# Nanobody substitutions at the surface of a RelE/ParE family toxin

The binder covers an exposed loop and the neighbouring strands of a type II toxin-antitoxin system RelE/ParE family toxin from Pseudomonadota, a surface that mixes nonpolar patches with acidic and basic side chains. The binder is a nanobody (VHH) of 121 residues.

Target sequence: MKKIAYSKSSLKVLRRLPTNEAKRIAQKIEQYASDPQSMANNVKALTGSPYIRLRVGDWRVIMDDQGSVLEILKIGPRGSVYE

Starting binder: QLQLVESGGGLVQPGGSLRLSCAASGFTIIKWNTAWVRQPHGKGLEYIATITAGYGRVWYSDSVKGRFTISRDNAKNTLYLQMNSLKPEDTAMYYCARLAIIDMEEEIEYKGQGTQVTVSS

Computed backbone of the complex, before any changes:
Amino acid sequence: MKKIAYSKSSLKVLRRLPTNEAKRIAQKIEQYASDPQSMANNVKALTGSPYIRLRVGDWRVIMDDQGSVLEILKIGPRGSVYE
Amino acid sequence: QLQLVESGGGLVQPGGSLRLSCAASGFTIIKWNTAWVRQPHGKGLEYIATITAGYGRVWYSDSVKGRFTISRDNAKNTLYLQMNSLKPEDTAMYYCARLAIIDMEEEIEYKGQGTQVTVSS
């Protein structure tokens, strides 16, 4: 299992979410950290970047999979502000 | 003022090499994700190589992987692109860029004016 490191901004988002949504997002991140292939359909490489984006329902997680460390850089809703 | 100034382009034969430089001012290059992007005449921008802030993890597009090397010199605040085994399809304007995550995408925040690379026999 990769060691998961959350950025300050990603932790702030998780603390503001309803408990069940924050828990679901954290569980999917842990699933990727344990077995990246199990999440293959929910992961997309960002164009021009070593970063990946994980889809969890209406949420997106920007991550840097460094091998033994998985850094969580940003968590935000799908799509742009105001539709 | 924030500036990115590319240099080192020119005319080269297929199979040749060039080294591009990008002098950055107004920000510290190691603190930002930076990239080389290119634009062939009449076509869109293509990301070709990225180096991340801090640790400097690198990414290459499949079109240049194994032939191009991105690097930086933090003391000179300069980004480099070593281009080997150049092909006619590498002909393009080459830009260096500072990247940011905007709306959950990695996007170009600033780019320079570019340096032309022409690969022709």

All structures and binding verdicts here are predictions from a modelled interface, not measurements. Numbering is sequential along each chain and follows no antibody scheme. Substitutions are always in the binder, and each variant is compared with the working design, the best one up to that point.

## The edge around target Asp64 and Gln66

The first variant, Arg57His, replaces an arginine that lies against target Asp64 and Gln66 and forms a salt bridge with the aspartate. The predicted verdict is destabilizing for binding. No reliable pose emerges, but histidine is shorter and mostly uncharged, so loss of the salt bridge is a plausible cause.

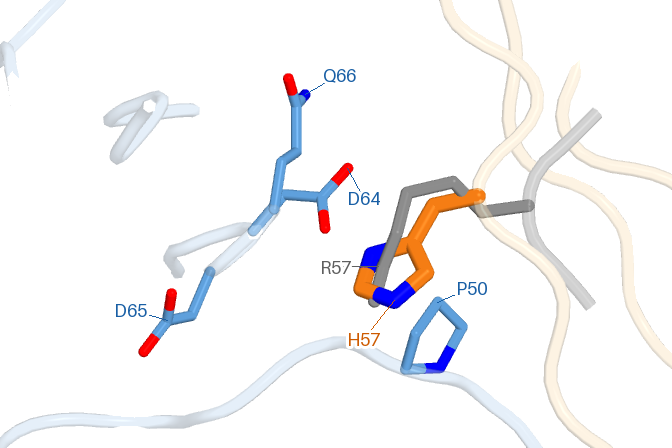
Arg57His near target Asp64 and Gln66, with the old side chain in gray, the new one in orange and target residues in blue. Throughout, dashed lines are the polar contacts of just the one model drawn; the description keeps to bonds found in a majority of the models.

Arg57Tyr exchanges the same salt-bridging arginine for a large aromatic residue. With this substitution, the working design is expected to remain the better binder by far. The variant cannot be placed with confidence; a rigid, neutral ring may be a poor substitute for a flexible cation beside target Asp64.

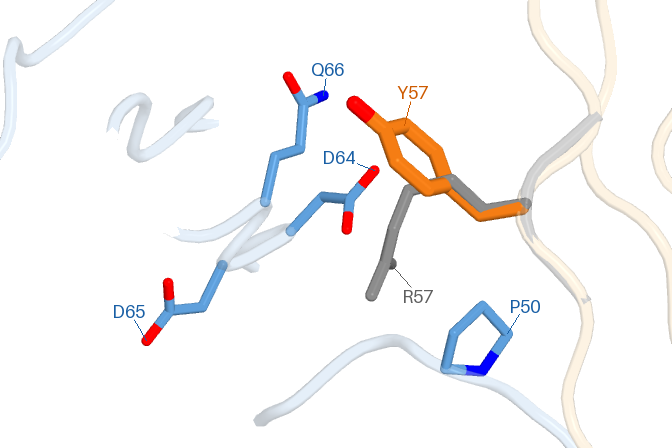
Arg57Tyr laid onto the earlier design's pose, near target Pro50, Asp64 and Gln66.

Tyr55Lys changes a tyrosine that has no steady contact with the target. It appears to improve predicted binding, and the variant becomes the working design. The lysine forms a hydrogen bond with target Gln66 and a salt bridge with target Glu71, suggesting that its reach and charge put an idle position to use.

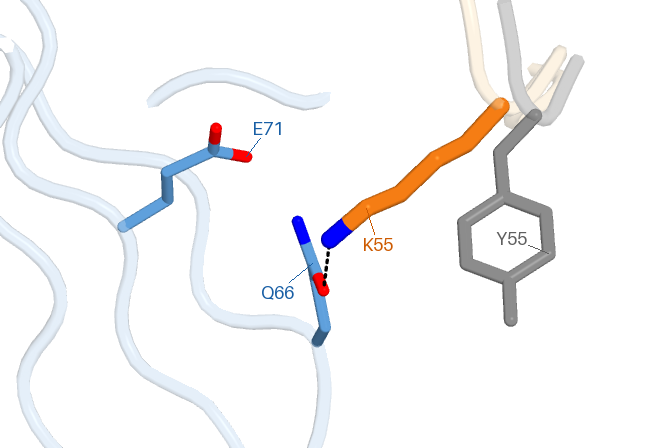
Tyr55Lys with target Gln66 and Glu71.

Arg57His is next made alongside binder Lys55, again removing the salt bridge to target Asp64. It is computed to be strongly destabilizing for binding. The pose is uncertain, but the nearby lysine apparently cannot stand in for the arginine.

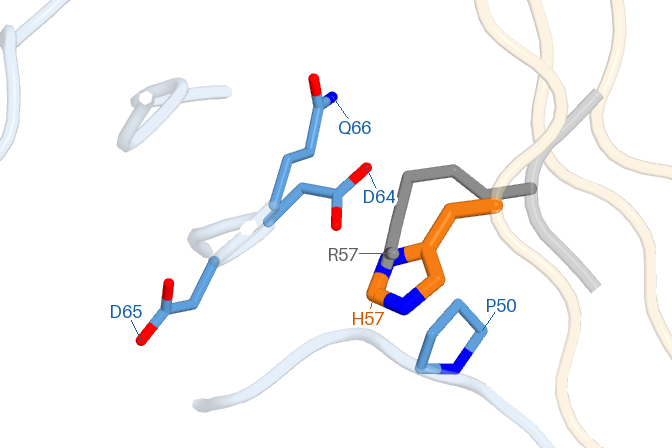
Arg57His beside target Pro50, Asp64, Asp65 and Gln66.

## The loop from target Leu46 to Tyr51 and the adjoining strands

Glu106Val replaces a glutamate that touches target Ser49 and hydrogen-bonds to it. In the model, the working design is outperformed by a wide margin, and the valine is carried forward. It rests against target Leu46, while binder Arg57 gains contact with target Pro50 and binder Trp59 with target Thr47. A small nonpolar residue probably lets the loop settle against the binder without the cost of stripping water from a carboxylate.

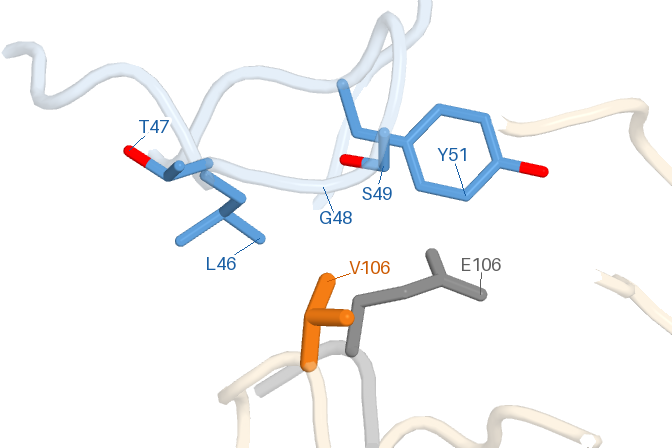
Glu106Val with target Leu46, Thr47, Gly48, Ser49 and Tyr51.

Lys55His + Arg57Tyr + Trp59Asn + Met104Trp spans much of the interface. The lysine now only grazes target Gln66 and Glu71, and the arginine pairs with target Asp64. The tryptophan covers target Thr47 through Pro50, and the methionine lies across target Arg60, Ile62 and Lys74 through Gly76. The set appears to impair modelled binding severely. No dependable pose is available to apportion blame, although Arg57Tyr has already fared badly alone.

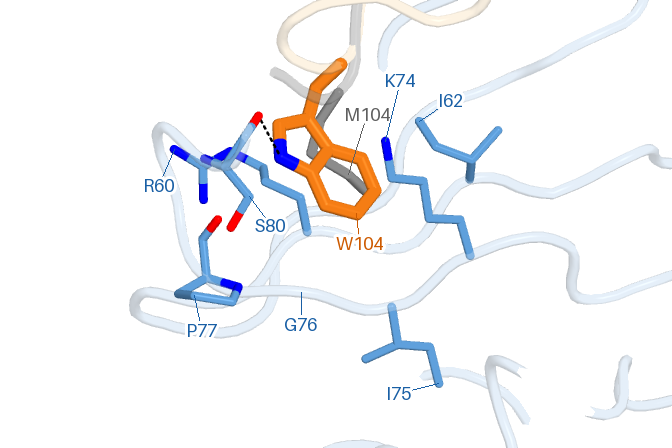
Met104Trp among target Arg60, Ile62, Lys74, Ile75 and Gly76.

Ile101Val shortens a residue that touches target Tyr51 and makes a backbone hydrogen bond to target Lys74. The prediction is that it destabilizes binding. Valine keeps the hydrogen bond and leans on that lysine, and binder Asp103 gains contact with target Gly79. Contact with target Tyr51 is lost, however, so isoleucine's extra carbon may supply useful reach.

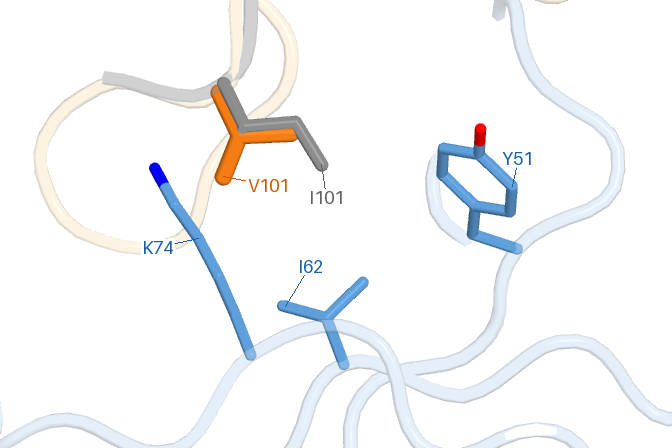
Ile101Val with target Tyr51, Ile62 and Lys74.

Arg57His is now made with binder Val106 present, where the arginine touches target Pro50 as well as Asp64 and Gln66. The working design remains the better predicted binder. Histidine contacts target Pro50 and Asp64 and hydrogen-bonds to the latter, which probably does not repay the loss of the salt bridge and the contact with target Gln66.

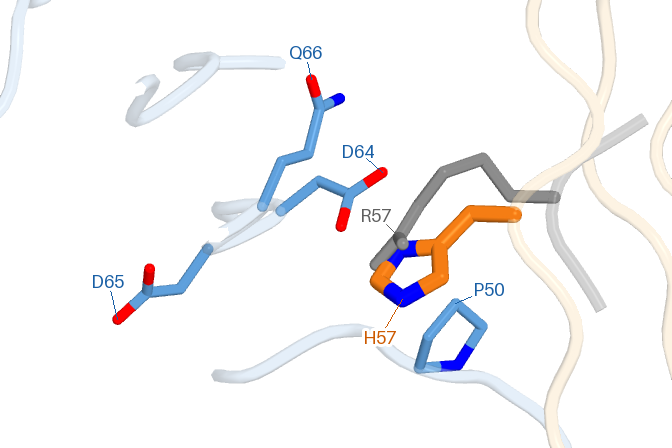
Arg57His with target Pro50 and Asp64 through Gln66.

## The strand face around target Arg53 and its surroundings

Glu105Gly removes a side chain that forms a salt bridge with target Arg53. It appears to weaken computed binding. Glycine only brushes target Leu46, and the pose shifts. New contacts form, including a backbone hydrogen bond from binder Asp103 to target Arg53, but hydrogen bonds to target Tyr51 and Lys74 disappear. The glutamate may help hold its binder loop in register, which flexible glycine would do poorly.

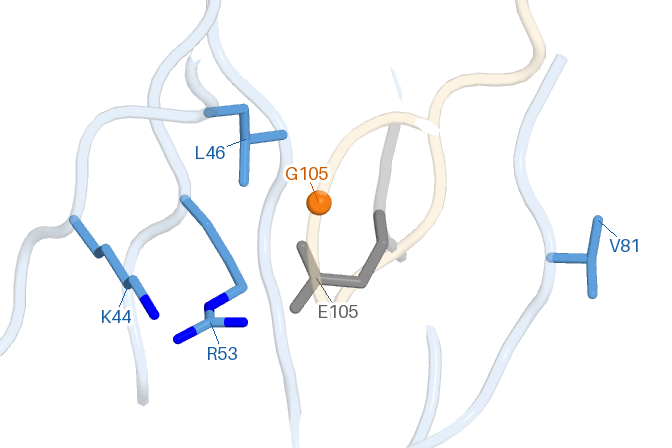
Glu105Gly near target Lys44, Leu46, Arg53 and Val81.

In Lys31Asn + Trp32Tyr + Gly54Tyr + Met104Phe, only the methionine has steady contacts beforehand, lying across the strands with a backbone hydrogen bond to target Arg53. The modelled verdict is roughly neutral for binding, and the set is not retained. Phenylalanine keeps that bond and covers much the same patch, while the other new residues make no lasting contact. Binder Asp103 gains a hydrogen bond to the backbone of target Gly79, and those to target Tyr51 and Lys74 are lost, so gains and losses may cancel.

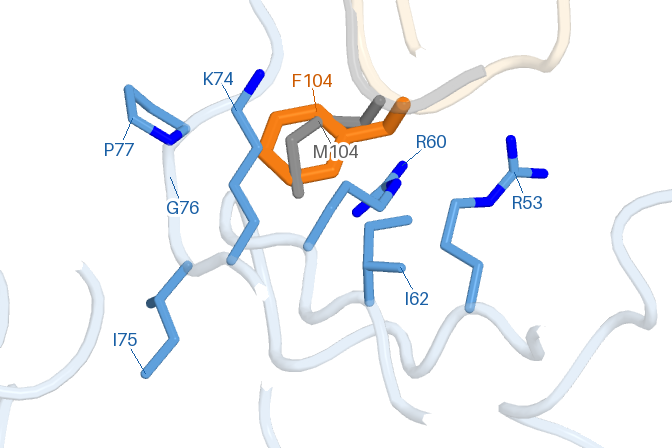
Met104Phe with target Arg53, Arg60, Ile62, Lys74 and Gly76.

Arg57Tyr + Leu99His + Ile101Gln + Asp103Tyr replaces the arginine paired with target Asp64 and the isoleucine against target Tyr51. The leucine and aspartate only skim target Gly48 and Val81, respectively. The working design is predicted to bind far better than this variant, whose placement is unresolved. Arg57Tyr could account for much of the gap, and a polar residue at binder position 101 may add to it.

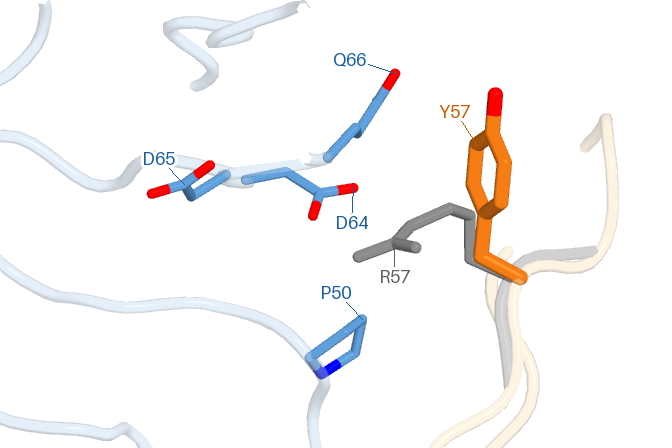
Arg57Tyr overlaid on the earlier design's pose, beside target Pro50, Asp64 and Gln66.

## Target Pro50, Tyr51 and the flanking surfaces

Asn33Asp + Lys55Tyr + Arg57His + Val58Leu alters the asparagine hydrogen-bonded to target Tyr51, the lysine grazing target Gln66 and Glu71, the arginine paired with target Asp64, and a valine without steady contact. The combination appears to improve predicted binding and becomes the working design.

Binder Asp33 both hydrogen-bonds to and lies against target Tyr51, and the restored Tyr55 rests on target Gln66. Binder His57 touches target Pro50 and hydrogen-bonds to target Asp64, while the leucine just reaches that proline. Binder Ile101 and Val106 gain contacts with target Leu73 and Ser49, respectively, although binder Tyr47 loses target Thr47. No single substitution can take the credit. Because Arg57His alone is consistently unfavorable, its acceptance here probably depends on its companions.

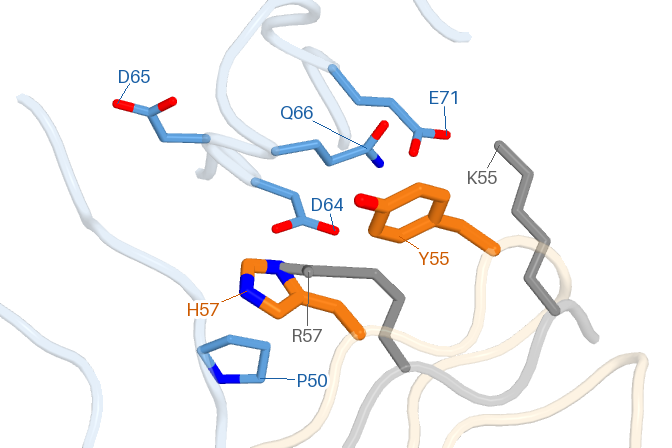
Arg57His and Lys55Tyr with target Pro50, Asp64, Gln66 and Glu71.

Tyr55Asp replaces the ring resting on target Gln66. The computed verdict is destabilizing for binding. The aspartate sits close to target Glu71, and binder Ile101 loses contact with target Leu73. Repulsion between like charges is a likely cause, consistent with the earlier benefit of lysine here.

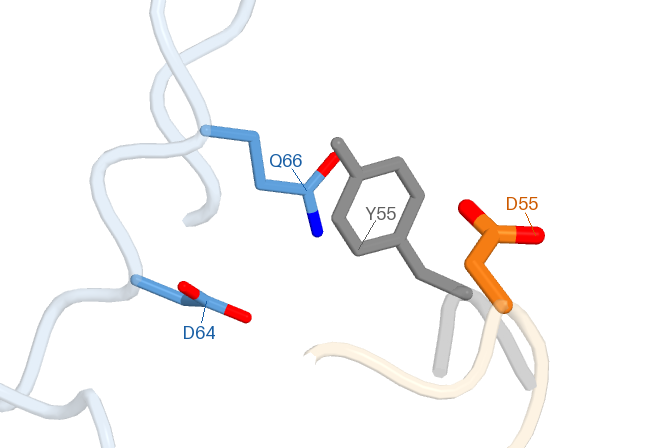
Tyr55Asp with target Asp64 and Gln66.

Asp33Gly removes the side chain that touches and hydrogen-bonds to target Tyr51. If it is made, the working design is expected to stay the better binder. Glycine has no steady contact, and binder Trp59 loses target Thr47. Binder Val106 now reaches target Tyr51, but that nonpolar contact apparently does not make up for the lost interactions.

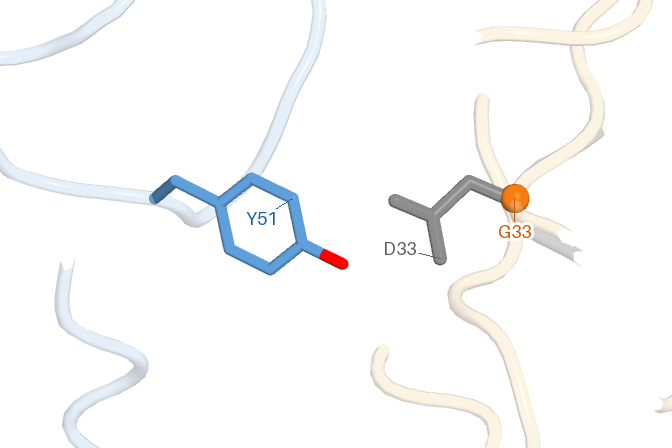
Asp33Gly beside target Tyr51.

Glu105Trp puts a large ring in place of the glutamate paired with target Arg53. It appears to leave predicted binding about the same, and the glutamate stays. Tryptophan lies against target Leu46 and Arg53, so surface contact may compensate for the salt bridge. Taken with the glycine result, this suggests that engaging the arginine matters more than carrying a negative charge.

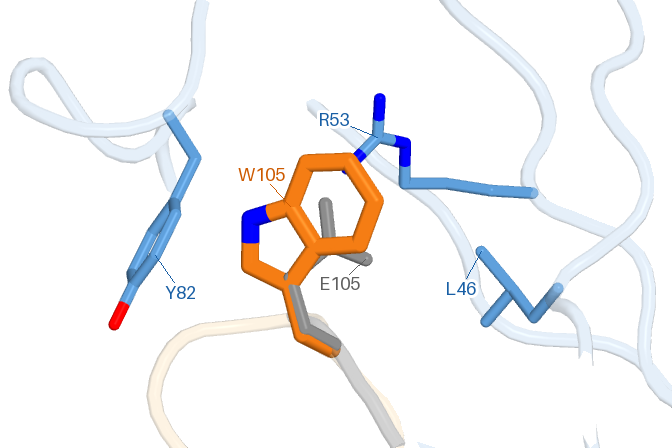
Glu105Trp with target Leu46, Arg53 and Tyr82.

Thr52Phe + Tyr55Ser + Leu58Val + Trp59His changes the threonine against target Pro50 and Tyr51, the tyrosine on target Gln66 and the leucine at the fringe of target Pro50. It also replaces the tryptophan that covers the loop and hydrogen-bonds to the backbone of target Ser49. The set is predicted to be strongly destabilizing for binding. Without a trustworthy pose, crowding by phenylalanine and reduced coverage by histidine remain conjectures.

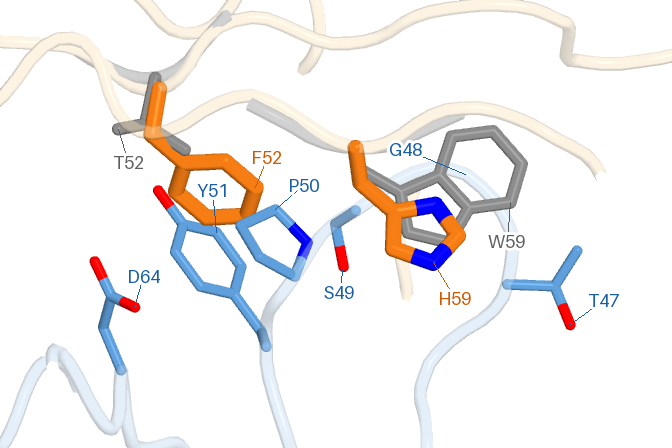
Trp59His and Thr52Phe laid onto the earlier design's pose, beside target Thr47 through Tyr51.

Thr52Gly + Tyr55Arg + Trp59Tyr + Ile101Met replaces the same threonine, tyrosine and tryptophan, plus the isoleucine now touching target Tyr51, Ile62, Leu73 and Lys74. The working design is much the better binder in the model. The arginine touches and hydrogen-bonds to target Gln66, but glycine scarcely reaches target Tyr51. The new tyrosine lacks the contact with target Thr47 and the bond to target Ser49, and methionine retains only target Ile62. Thinner contact across the loop and strands probably explains the result, though no substitution is isolated.

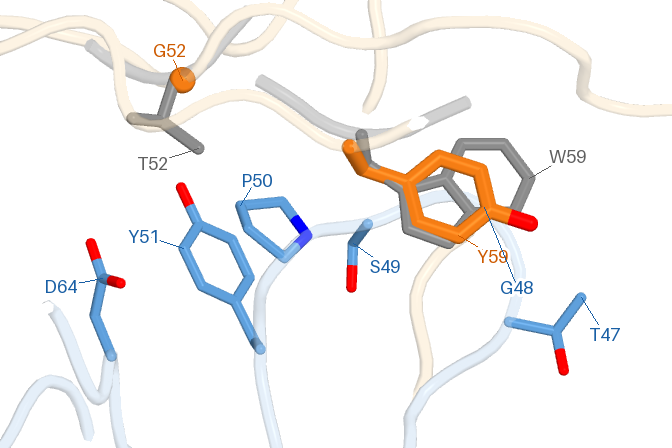
Trp59Tyr and Thr52Gly with target Thr47 through Tyr51 and Asp64.

His57Val replaces the histidine that touches target Pro50 and hydrogen-bonds to target Asp64. It appears to impair modelled binding. Valine contacts target Pro50 and Gln66, and binder Tyr47 regains target Thr47, but binder Tyr55 and Ile101 lose target Gln66 and Leu73, respectively. The likely drawback is that valine offers the aspartate no polar partner.

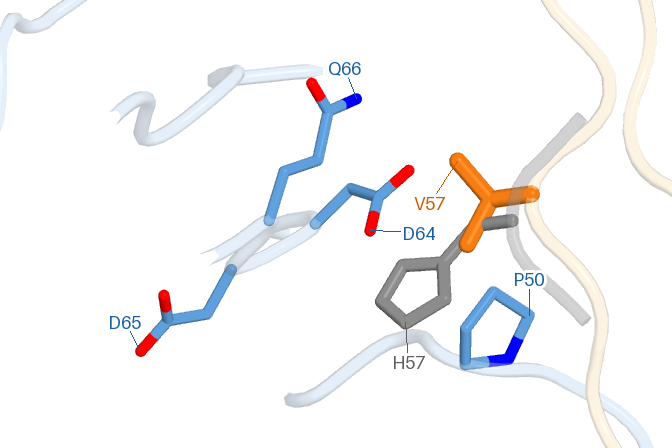
His57Val near target Pro50, Asp64 and Gln66.

## The whole interface

The best design overall carries Asn33Asp + Arg57His + Val58Leu + Glu106Val relative to the start, with position 55 back at tyrosine. It is predicted to bind far better than the starting binder, and its interface is modelled with confidence.

Final binder: QLQLVESGGGLVQPGGSLRLSCAASGFTIIKWDTAWVRQPHGKGLEYIATITAGYGHLWYSDSVKGRFTISRDNAKNTLYLQMNSLKPEDTAMYYCARLAIIDMEVEIEYKGQGTQVTVSS

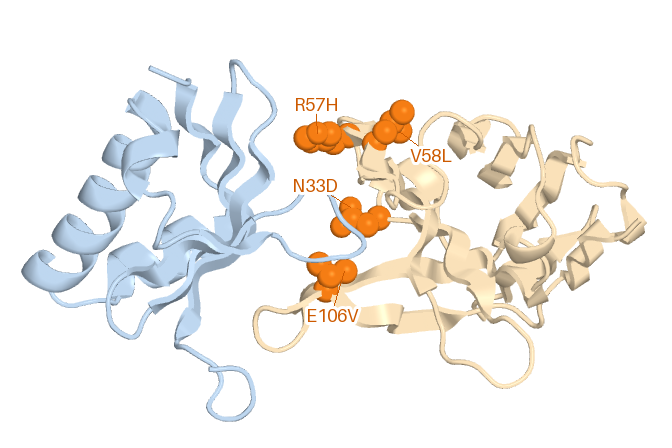
The final complex, with the target in pale blue, the binder in pale orange and side chains that differ from the start as orange spheres.

The predictions favor a binder that closely covers the target loop from Leu46 to Tyr51. The clearest single preference is for a small nonpolar valine over glutamate at binder position 106. Position 33 is best served by a hydrogen-bonding partner for target Tyr51. Binder Thr52 and Trp59 also cover this loop, although they are varied only in combinations, and the unvaried binder Tyr47 and Thr50 meet target Gly48.

Over the strands, the models favor isoleucine at binder position 101 and a sizeable nonpolar residue at 104, either methionine or, in one combination, phenylalanine. Position 105 calls for a side chain that engages target Arg53, as both glutamate and tryptophan do. At the acidic edge, binder position 57 should pair with target Asp64, through arginine or through histidine with its accompanying substitutions. Position 55 accommodates lysine or tyrosine, depending on context.

In the binder, the predictions argue against tyrosine or valine at 57, a negative charge at 55, glycine at 33 or 105, a shorter side chain at 101, and replacing Thr52 and Trp59 together.